# Substitutions in an antibody Fv modeled against a Porphyromonas winged helix protein

The site on this target, a winged helix DNA-binding domain-containing protein from Porphyromonas, posed a problem of mixed chemistry. Lysines, arginines and an aspartate lay among small polar residues and scattered hydrophobic side chains, so a binder had to accommodate charge and shape together. All structures and binding outcomes below were predictions, with no experimental measurement behind them.

Target sequence: MLEPLNPLFMSELRLAIMSILIAVEEADFLYIKEQTGATAGNISVQLDKLSSAGYIEIEKGFSGKRTRTTCRVTEEGSRAFQAHFEVLKTYFDTGSK

Starting Fv: VH: QVQLQESGAEVMKPGASVKISCKATGYTLTSYTMEWMKQRPGGGLEYIGEIDPSDGDTYYNEKFKGKATFTADTSSNTAYMQLSSLTSEDSAVYYCARRDIFNTYWGQGTTLTVSS VL: DIELTQSPATLSVTPGDSVSLSCRASQSIFDDLHWYQQKSHEPPRLLIKYADTLMSGIPSRFSGSGSGTDFTLSINSVETEDFGMYFCGQSYSMPWTFGGGTKLEIK

This is the structural model for those sequences.
């Protein structure tokens, strides 16, 4: 029986955000918006969800006088993302039976 | 202290347009998106859409496309929503709200009454 | 759009009663469901995010449960300050949508 995928990554935007953060180590909000094409409000909601799950850390700071939000994947988030793709790979292996 | 101060109540005739303001104090408007909500009598909330004041990018719920238009004036730290072609179905309380990744701050609401 | 259906529309109770409010989603939203309280002439106040996470400053008599499509807000031993409107809202998919509300009123 195939195991269920991680529900947090079944959201396309949450998956995209995690993919970006694993690839680039650290990203600010503007970079995430540019790469995903999502609205700022949607990104904010999904970042809050990922942070609440412990998958990312969010730091609010300043670049000059403007606020800047930066995000990094946590060790837990990285493990969860890897586990998600290991489960997904089993879905492709069903043809070997 | 973050505060969102909306413009006062409006009484309008059908077919008119109205512009509701939302003045932000305690933070710089361009640092966060501004969302707009409608609440009809009887309590239903509806998400109208949002504006990113830093670049003017907007999103409108399909239900409100053509009805609502968002703008922002960074020099006055104020966001605006214009409602056009008013009907009695537009009678509601309208809220602006700041989306923060961790928190949401709401204005006190603007009551709009559309009657002939 | 995801519809959220709240029931009952009105609960009439005496202070000290315990109550449960229901919110049902038209499709699975996992636990991306939030509960708000609204007093007369005030904006909504977030009570619980992500189905069961109590916000700072909210009394422990409030609790949330559920996932998928069926969600419950529970108030253990209602106090007079708890009367007002209660809404659920979802953050799974844009546009964000809200339930029609449950009015909690004194009997």
């Amino acid at each position: 029986m195939l195991e269920p995928l991680n529900p947090l990554f079944m959201s396309e935007l949450r998956l995209a955000i995690m993919s970006i953060l694993i690839a680039v180590e650290e990203a600010d909000f503007l970079y995430i918006k540019e790469q995903t094409g999502a609205t700022a409000g949607n990104i904010s909601v999904q970042l809050d969800k990922l942070s609440s799950a412990g998958y990312i850390e969010i730091e609010k700071g300043f670049s000059g006088k403007r606020t800047r939000t930066t995000c990094r994947v946590t060790e837990e988030g990285s493990r969860a993302f890897q586990a998600h793709f290991e489960v997904l790979k089993t879905y492709f292996d069903t043809g070997s039976k | 202290q973050v505060q969102l101060q909306e413009s006062g109540a409006e009484v309008m005739k059908p077919g008119a347009s109205v512009k509701i303001s939302c003045k932000a104090t305690g933070y710089t408007l361009t640092s966060y998106t501004m969302e707009w909500m409608k609440q009809r009598p009887g309590g239903g909330l509806e998400y109208i859409g949002e504006i990113d004041p830093s670049d003017g990018d907007t999103y409108y719920n399909e239900k409100f496309k053509g009805k609502a238009t968002f703008t922002a004036d960074t020099s006055s730290n104020t966001a605006y929503m214009q409602l056009s072609s008013l009907t009695s179905e537009d009678s509601a309380v309208y809220y602006c709200a700041r989306r923060d990744i961790f928190n949401t701050y709401w204005g006190q609401g603007t009551t709009l009454t559309v009657s002939s | 759009d995801i519809e959220l259906t709240q029931s009952p529309a009105t609960l009439s109770v005496t202070p000290g009663d315990s109550v449960s409010l229901s919110c049902r989603a038209s499709q699975s939203i996992f636990d991306d469901l939030h509960w708000y309280q609204q007093k007369s002439h005030e904006p909504p106040r977030l009570l619980i995010k992500y189905a069961d996470t109590l916000m700072s400053g909210i009394p422990s008599r409030f609790s949330g449960s559920g996932s998928g499509t069926d969600f419950t807000l529970s108030i253990n031993s209602v106090e007079t300050e708890d009367f007002g409107m209660y809404f659920c809202g979802q953050s799974y998919s844009m546009p964000w949508t809200f339930g029609g509300g449950t009015k909690l009123e004194i009997k």

Numbering is sequential along each chain. Binder residues carry the prefix VH or VL, and unprefixed residues belong to the target. Each candidate was built on and compared with the reference, the best design up to that point, which was initially the starting Fv.

## 1. VH F102Q + VL Y50K

VH F102 lay against I58. VL Y50 hydrogen-bonded to D48 and the K49 backbone, with its ring against D48, K49 and S52. The substitutions were predicted to leave the Fv far less able to bind. No reliable pose emerged, so new contacts could not be assigned. Losing both aromatic rings and placing a cation near K49 were plausible causes.

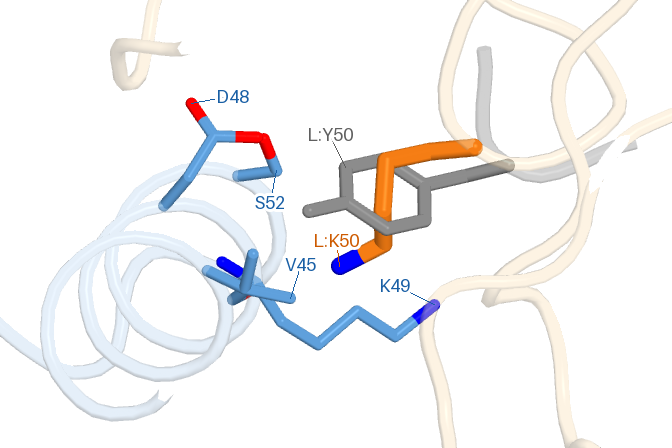
VL Y50K is overlaid on the earlier design's pose near V45, D48, K49 and S52, with the old side chain gray, the new one orange and target residues blue. In every panel, a dashed line is a polar contact in that particular model; the description keeps to bonds found in a majority of the models.

## 2. VH Y32F + VL Y92H

VH Y32 hydrogen-bonded to K60, while VL Y92 only grazed M10, R14 and Q46. This candidate underperformed the reference in predicted binding. VH F32, lacking the hydroxyl, scarcely reached K60, and VL H92 made no consistent contact. The lost hydrogen bond offered a likely explanation, although it was not tested alone.

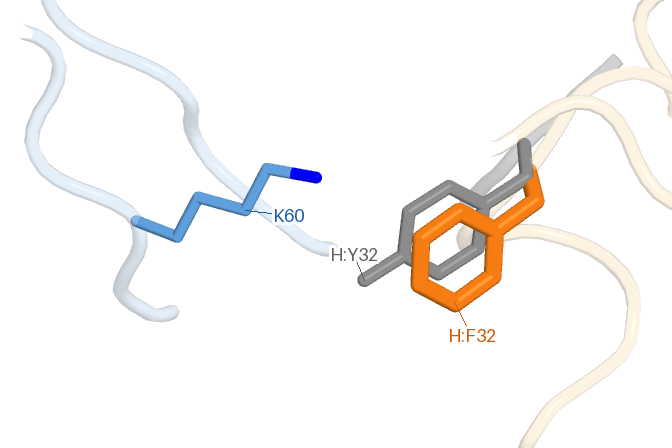
VH Y32F is shown beside K60.

## 3. VH T33K + VL K49S + VL Y50I

VH T33 lightly touched A40 and G41, framework residue VL K49 formed a salt bridge with D48, and VL Y50 also bonded to D48. When these substitutions were modeled, the complex was severely destabilized. Its pose was too uncertain to interpret, but serine and isoleucine could not be expected to reproduce the light chain's polar hold on D48.

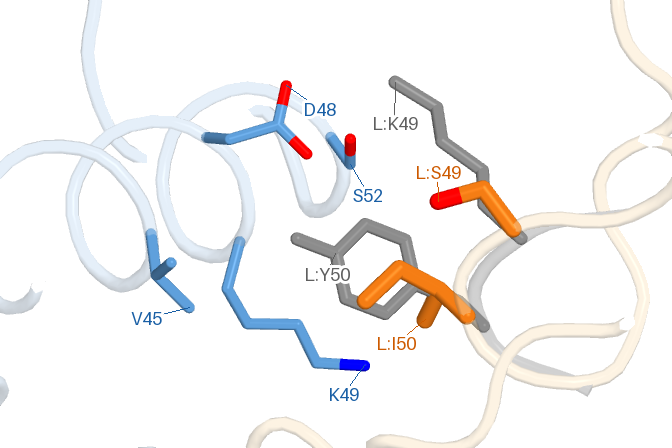
VL Y50I and VL K49S are overlaid on the earlier design's pose near V45, D48, K49 and S52.

## 4. VH S31I + VH T33L

VH S31 rested against T67 and hydrogen-bonded to it, and VH T33 lay at the edge of A40 and G41. The pair was a large predicted loss for binding. VH I31 touched T67 without the hydrogen bond. VH L33 reached A40, but VH D52 lost both A40 and its salt bridge to K33, and VH R99 left S44. Leucine may have displaced its neighbors.

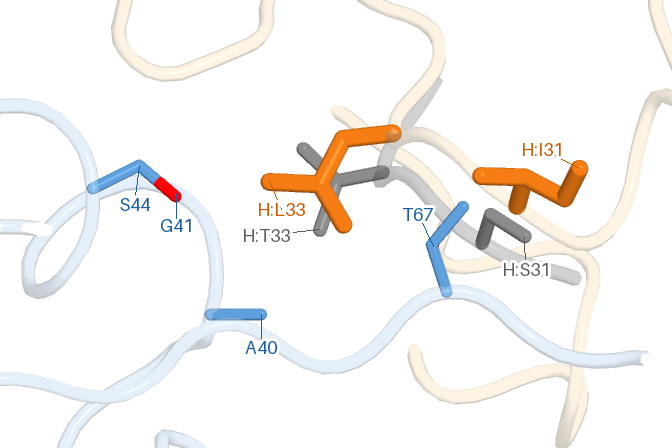
VH T33L and VH S31I are shown with A40, G41, S44 and T67.

## 5. VH D55W + VL S91K

VH D55 formed a salt bridge with K33, and the VL S91 backbone hydrogen-bonded to Q46. In the model, these substitutions appeared to impair binding severely. No dependable pose was obtained. Tryptophan removed a charge complementary to K33, and lysine may have been hard to fit near the center of the interface.

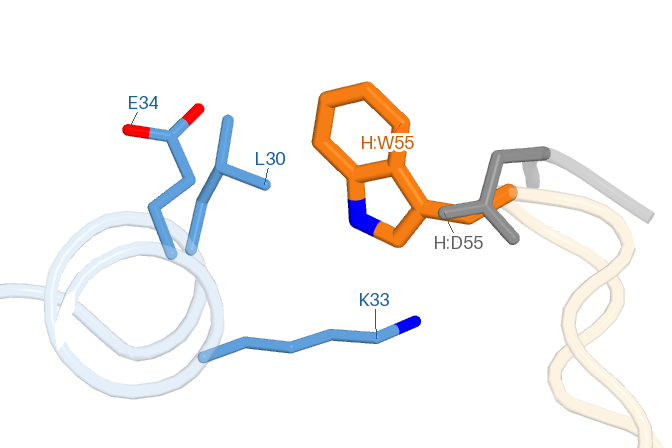
VH D55W is overlaid on the earlier design's pose near L30, K33 and E34.

## 6. VH S31E + VH T33I

The T67 hydrogen bond partner, VH S31, was again replaced along with VH T33, which bordered A40 and G41. The Fv was predicted to remain about as able to bind, and the reference was retained. VH E31 touched T67 without hydrogen bonding, and VH I33 took over the A40 contact from VH D52. The K33 salt bridge of VH D52 survived, which might explain the contrast with candidate 4.

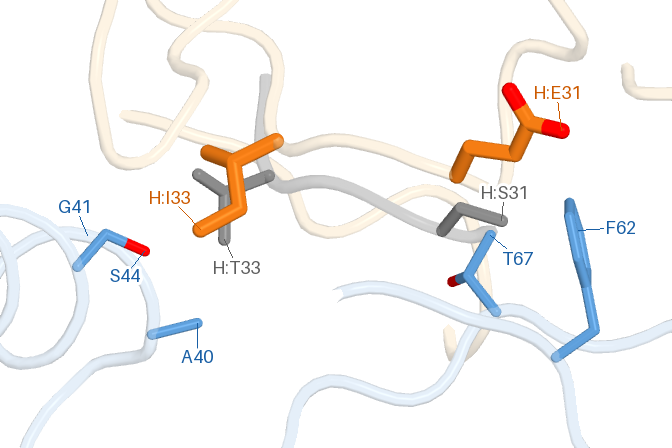
VH S31E and VH T33I are shown with A40, G41, S44, F62 and T67.

## 7. VH S31D + VL Y92F

VH S31 was hydrogen-bonded to T67, and VL Y92 had only glancing contact with M10, R14 and Q46. This candidate outperformed the reference in predicted binding and replaced it. VH D31 preserved both the hydrogen bond and the close contact with T67, while VL F92 settled against M10 and S11. Removing the hydroxyl may have let the ring fit better beside methionine, and the added acid may have suited a basic surface.

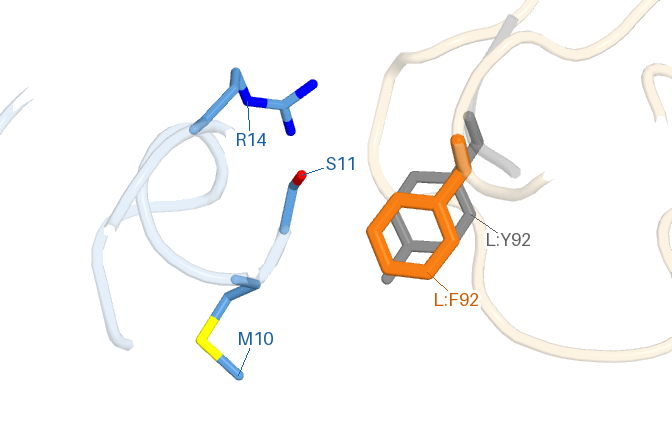
VL Y92F is shown with M10, S11 and R14.

## 8. VH D52E + VH R99I

VH D52 paired with K33 and touched A40, while VH R99 lay along S44 and V45. When the substitutions were modeled, the complex was destabilized. VH E52 scarcely contacted K33 or A40, suggesting that charge did not suffice without the appropriate length. VH I99 met G41 instead of S44 and V45. VH I101 also lost S44 and L47, and VH F102 lost I58, consistent with a shifted CDR-H3.

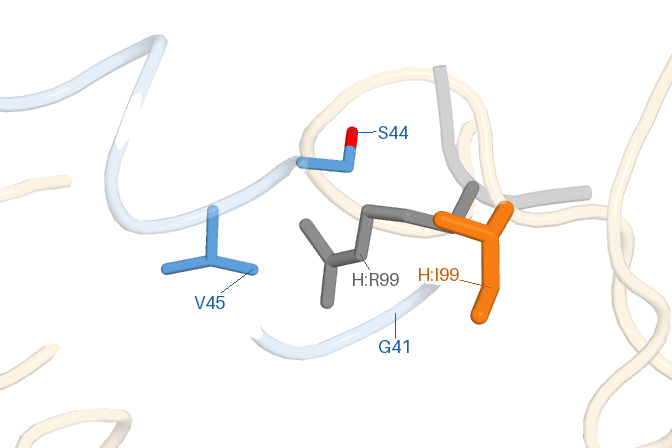
VH R99I is shown with G41, S44 and V45.

## 9. VL D31G + VL S91Y + VL W96Y

VL D31 formed a salt bridge with K49, the VL S91 backbone bonded to Q46, and VL W96 covered N42 and V45. The combination was a predicted loss for binding. VL Y91 kept the backbone bond and reached V45, while VH T33 and VH E50 gained hydrogen bonds to the G41 backbone and T39, respectively. These gains apparently did not offset the missing salt bridge, the marginal contacts of VL Y96 and the separation of VL F92 from M10.

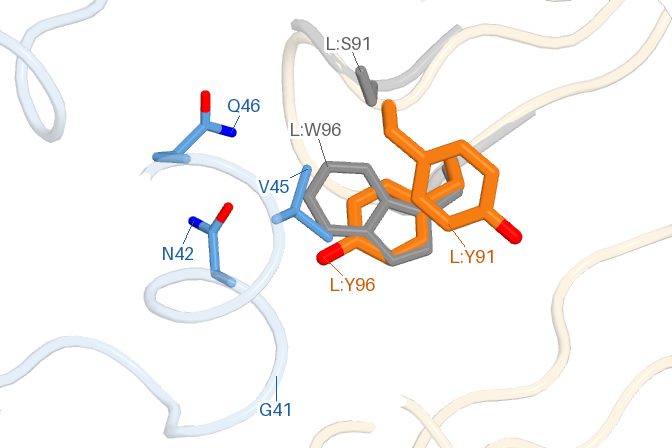
VL W96Y and VL S91Y are shown with G41, N42, V45 and Q46.

## 10. VH D52I + VH F102L + VL Y50F

VH D52 engaged K33 and A40, VH F102 touched I58, and VL Y50 hydrogen-bonded to D48 and the K49 backbone. Modeling indicated severely impaired binding. VH I52 remained against K33 and A40 but offered no charge, and VH L102 only brushed D48. VL F50 contacted V45, D48 and K49 without hydrogen bonding. The salt bridges from VH D55 to K33 and from VL D32 to K49 also disappeared. A few new contacts elsewhere apparently could not replace so much polar pairing.

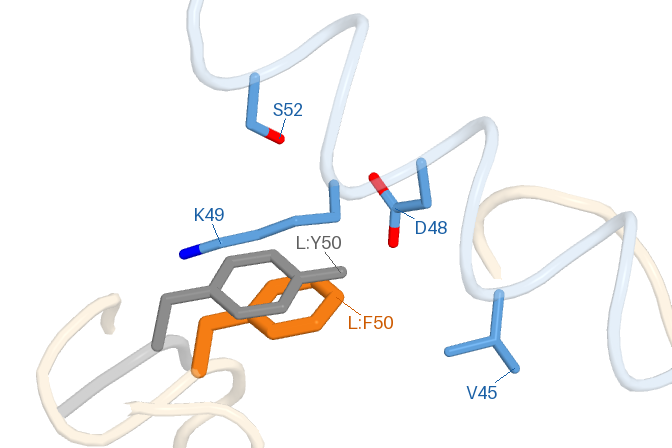
VL Y50F is shown with V45, D48, K49 and S52.

## 11. VH D55S + VH Y59M

VH D55 was paired with K33, and VH Y59 rested against T39. The substitutions were predicted to leave the Fv less able to bind. VH M59 maintained contact with T39, whereas VH S55 hardly reached K33. The lost charge pair was the more evident cause, though methionine may also have been a poorer surface than the ring.

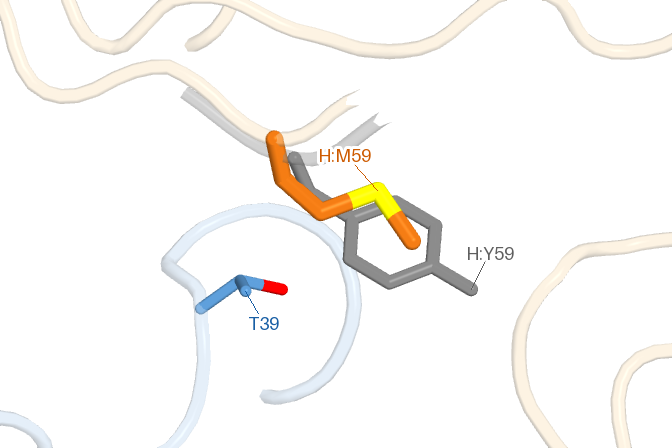
VH Y59M is shown beside T39.

## 12. VH D55G + VH I101V

VH D55 formed its salt bridge with K33, and VH I101 spanned S44, L47, D48 and I58. This candidate fell below the reference in predicted binding. VH G55 had no lasting target contact, and the shorter VH V101 lost S44 while keeping the others. Either the missing acid or the less complete filling could have contributed.

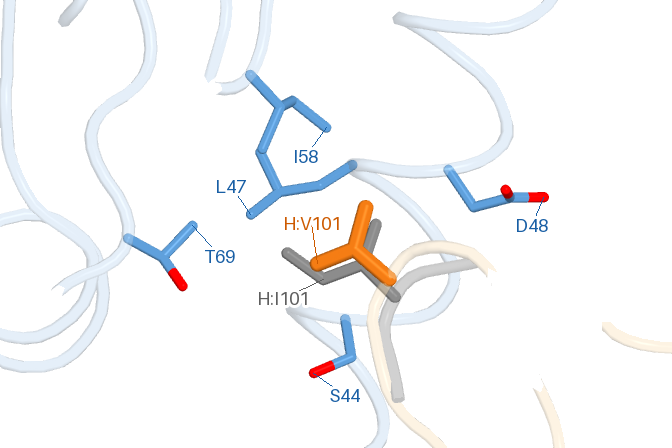
VH I101V is shown with S44, L47, D48, I58 and T69.

## 13. VL F30Y + VL F92Y

VL F30 lay against P7 and M10, and VL F92 against M10 and S11. When both were modeled as tyrosine, the complex was destabilized. VL Y30 kept its contacts, but VL Y92 retained only S11. Together with candidate 7, this suggested that M10 was better served by phenylalanine at VL position 92.

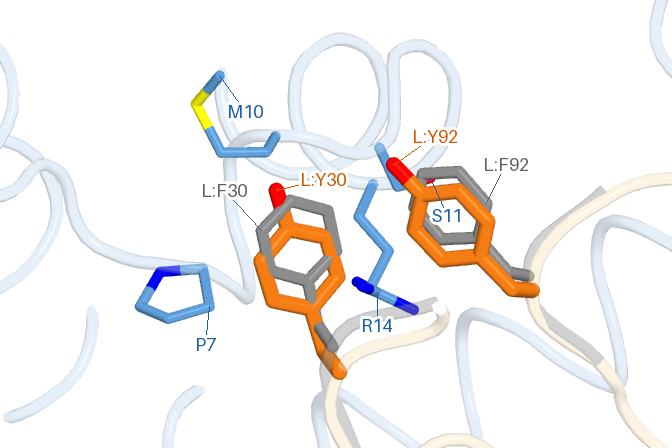
VL F92Y and VL F30Y are shown with P7, M10, S11 and R14.

## 14. VH T33S + VL F30Y + VL S93G

VH T33 skimmed A40 and G41, VL F30 contacted P7 and M10, and VL S93 had no regular target partner. The combination was a predicted gain for binding and became the reference. Contacts at the substituted positions were essentially unchanged. However, VH E50 now lay against T39 and hydrogen-bonded to it, while VL Y50 lost S52. The smaller side chains may have allowed the loops to settle differently, but no substitution could be credited individually.

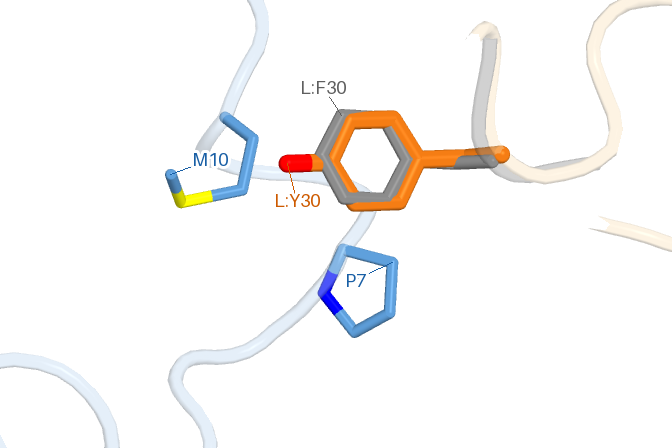
VL F30Y is shown with P7 and M10.

## 15. VH D57A + VL W96N

VH D57 formed a salt bridge with K33, and VL W96 covered N42 and V45. In the model, binding appeared about unchanged, and the reference was retained. Neither new residue held a target contact. VH D55 also lost its K33 bridge, VH D52 left A40, and VH R99 moved from V45 to G41. VH E50 gained a hydrogen bond to the A40 backbone and VL S91 reached V45, but the contacts did not fully explain why the losses were tolerated.

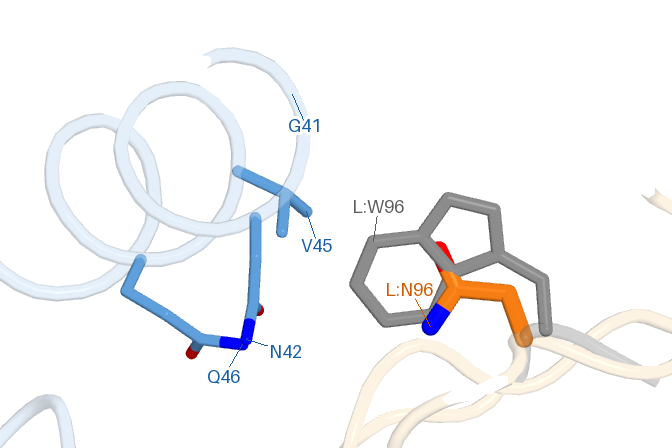
VL W96N is shown with G41, N42, V45 and Q46.

## 16. VH I101N + VL Y30F

VH I101 spanned S44, L47, D48 and I58, and VL Y30 rested against P7 and M10. The Fv carrying these substitutions was predicted to be less able to bind. VL F30 kept the same contacts. VH N101 touched D48 and made a backbone hydrogen bond to S44, but lost L47 and I58, while VH F102 moved from I58 to V45. A polar amide was probably a poor match for this hydrophobic patch.

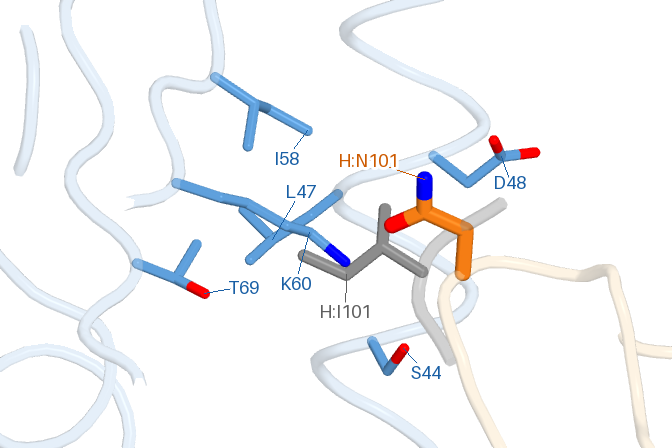
VH I101N is shown with S44, L47, D48, I58, K60 and T69.

## 17. VH D52T + VL D31E

VH D52 paired with K33 and touched A40, and VL D31 paired with K49. This candidate underperformed the reference in predicted binding. VH T52 made only marginal contact. VL E31 lay against K49 and kept the salt bridge, but the neighboring VL D32 lost its own. The hydrogen bonds from VL Y50 to D48 and from VH Y32 to K60 also disappeared. The missing VH acid, or crowding by the longer VL acid, may have disturbed the polar network.

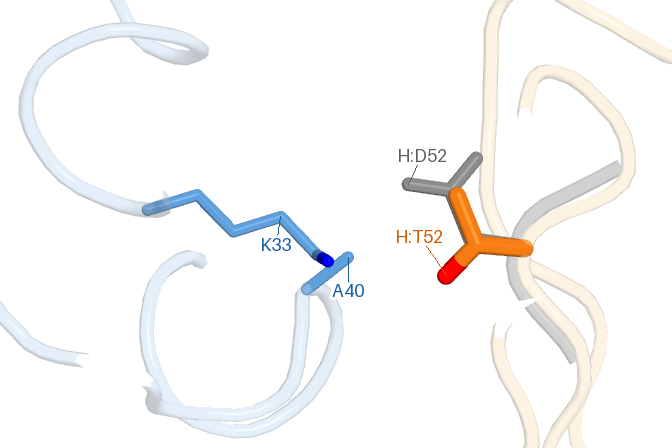
VH D52T is shown with K33 and A40.

## 18. VH T104L + VL T53K

Neither VH T104 in CDR-H3 nor VL T53 in CDR-L2 had a persistent target contact. When the substitutions were modeled, the complex was stabilized, and this candidate became the reference. The new side chains likewise made no persistent contact. VH F102 shifted from I58 to V45 and D48, and VH I101 released S44 and L47. An indirect effect on CDR-H3 was possible, but the contacts did not explain the gain.

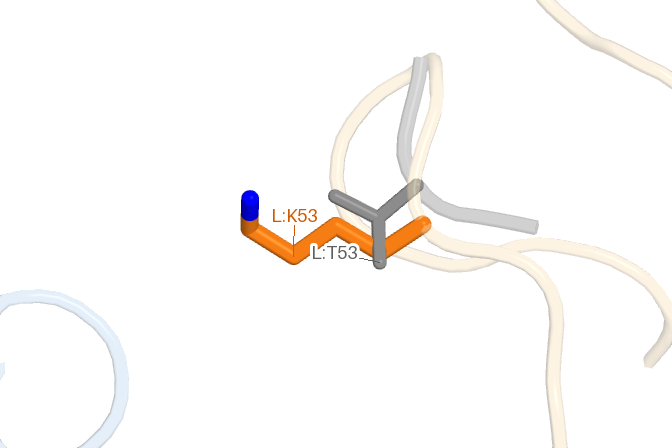
VL T53K is shown with no target residue close enough to be drawn.

## Final design and site preferences

Candidate 18 was the best design overall, with a confidently modeled interface and predicted binding far better than that of the starting Fv. It carried VH S31D + VH T33S + VH T104L + VL F30Y + VL T53K + VL Y92F + VL S93G.

Final Fv: VH: QVQLQESGAEVMKPGASVKISCKATGYTLTDYSMEWMKQRPGGGLEYIGEIDPSDGDTYYNEKFKGKATFTADTSSNTAYMQLSSLTSEDSAVYYCARRDIFNLYWGQGTTLTVSS VL: DIELTQSPATLSVTPGDSVSLSCRASQSIYDDLHWYQQKSHEPPRLLIKYADKLMSGIPSRFSGSGSGTDFTLSINSVETEDFGMYFCGQSFGMPWTFGGGTKLEIK

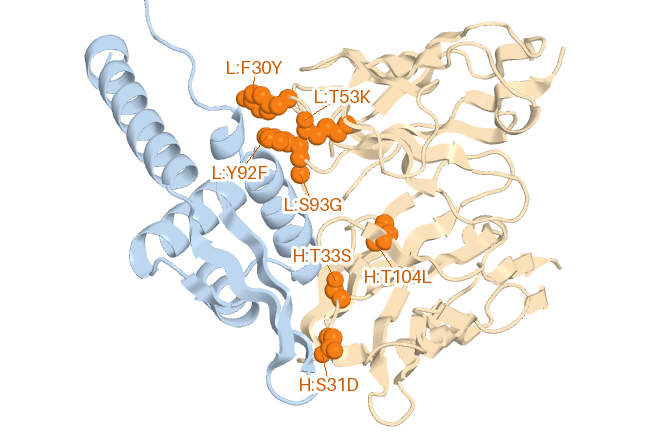
The final complex is shown with the target pale blue, the binder pale orange and the side chains that differ from the start as orange spheres.

Because substitutions were always combined, preferences at single positions remained inferences. The predictions favored short acids facing the target's basic residues: VH D52 and VH D55 at K33, VL D31 at K49, and VL D32 at R14 and K49. VH D57 appeared more dispensable. K60 was met by VH Y32 and the unvaried VH D100, and D48 by VL K49 and VL Y50. Every candidate that replaced VL Y50 fared far worse in the models, consistent with a need for both its ring and its hydroxyl.

Around these polar anchors, the predictions favored isoleucine at VH position 101 against I58, phenylalanine at VH position 102 beside it, and the aromatic VL Y30 and VL F92 over P7, M10 and S11. VH D31 suited T67, and the small VH S33 was compatible with A40 and G41. The predictions argued against neutralizing or lengthening VH D52, removing the acid at VH position 55, stripping the hydroxyl from VH Y32 or VL Y50, and making VH I101 smaller or polar.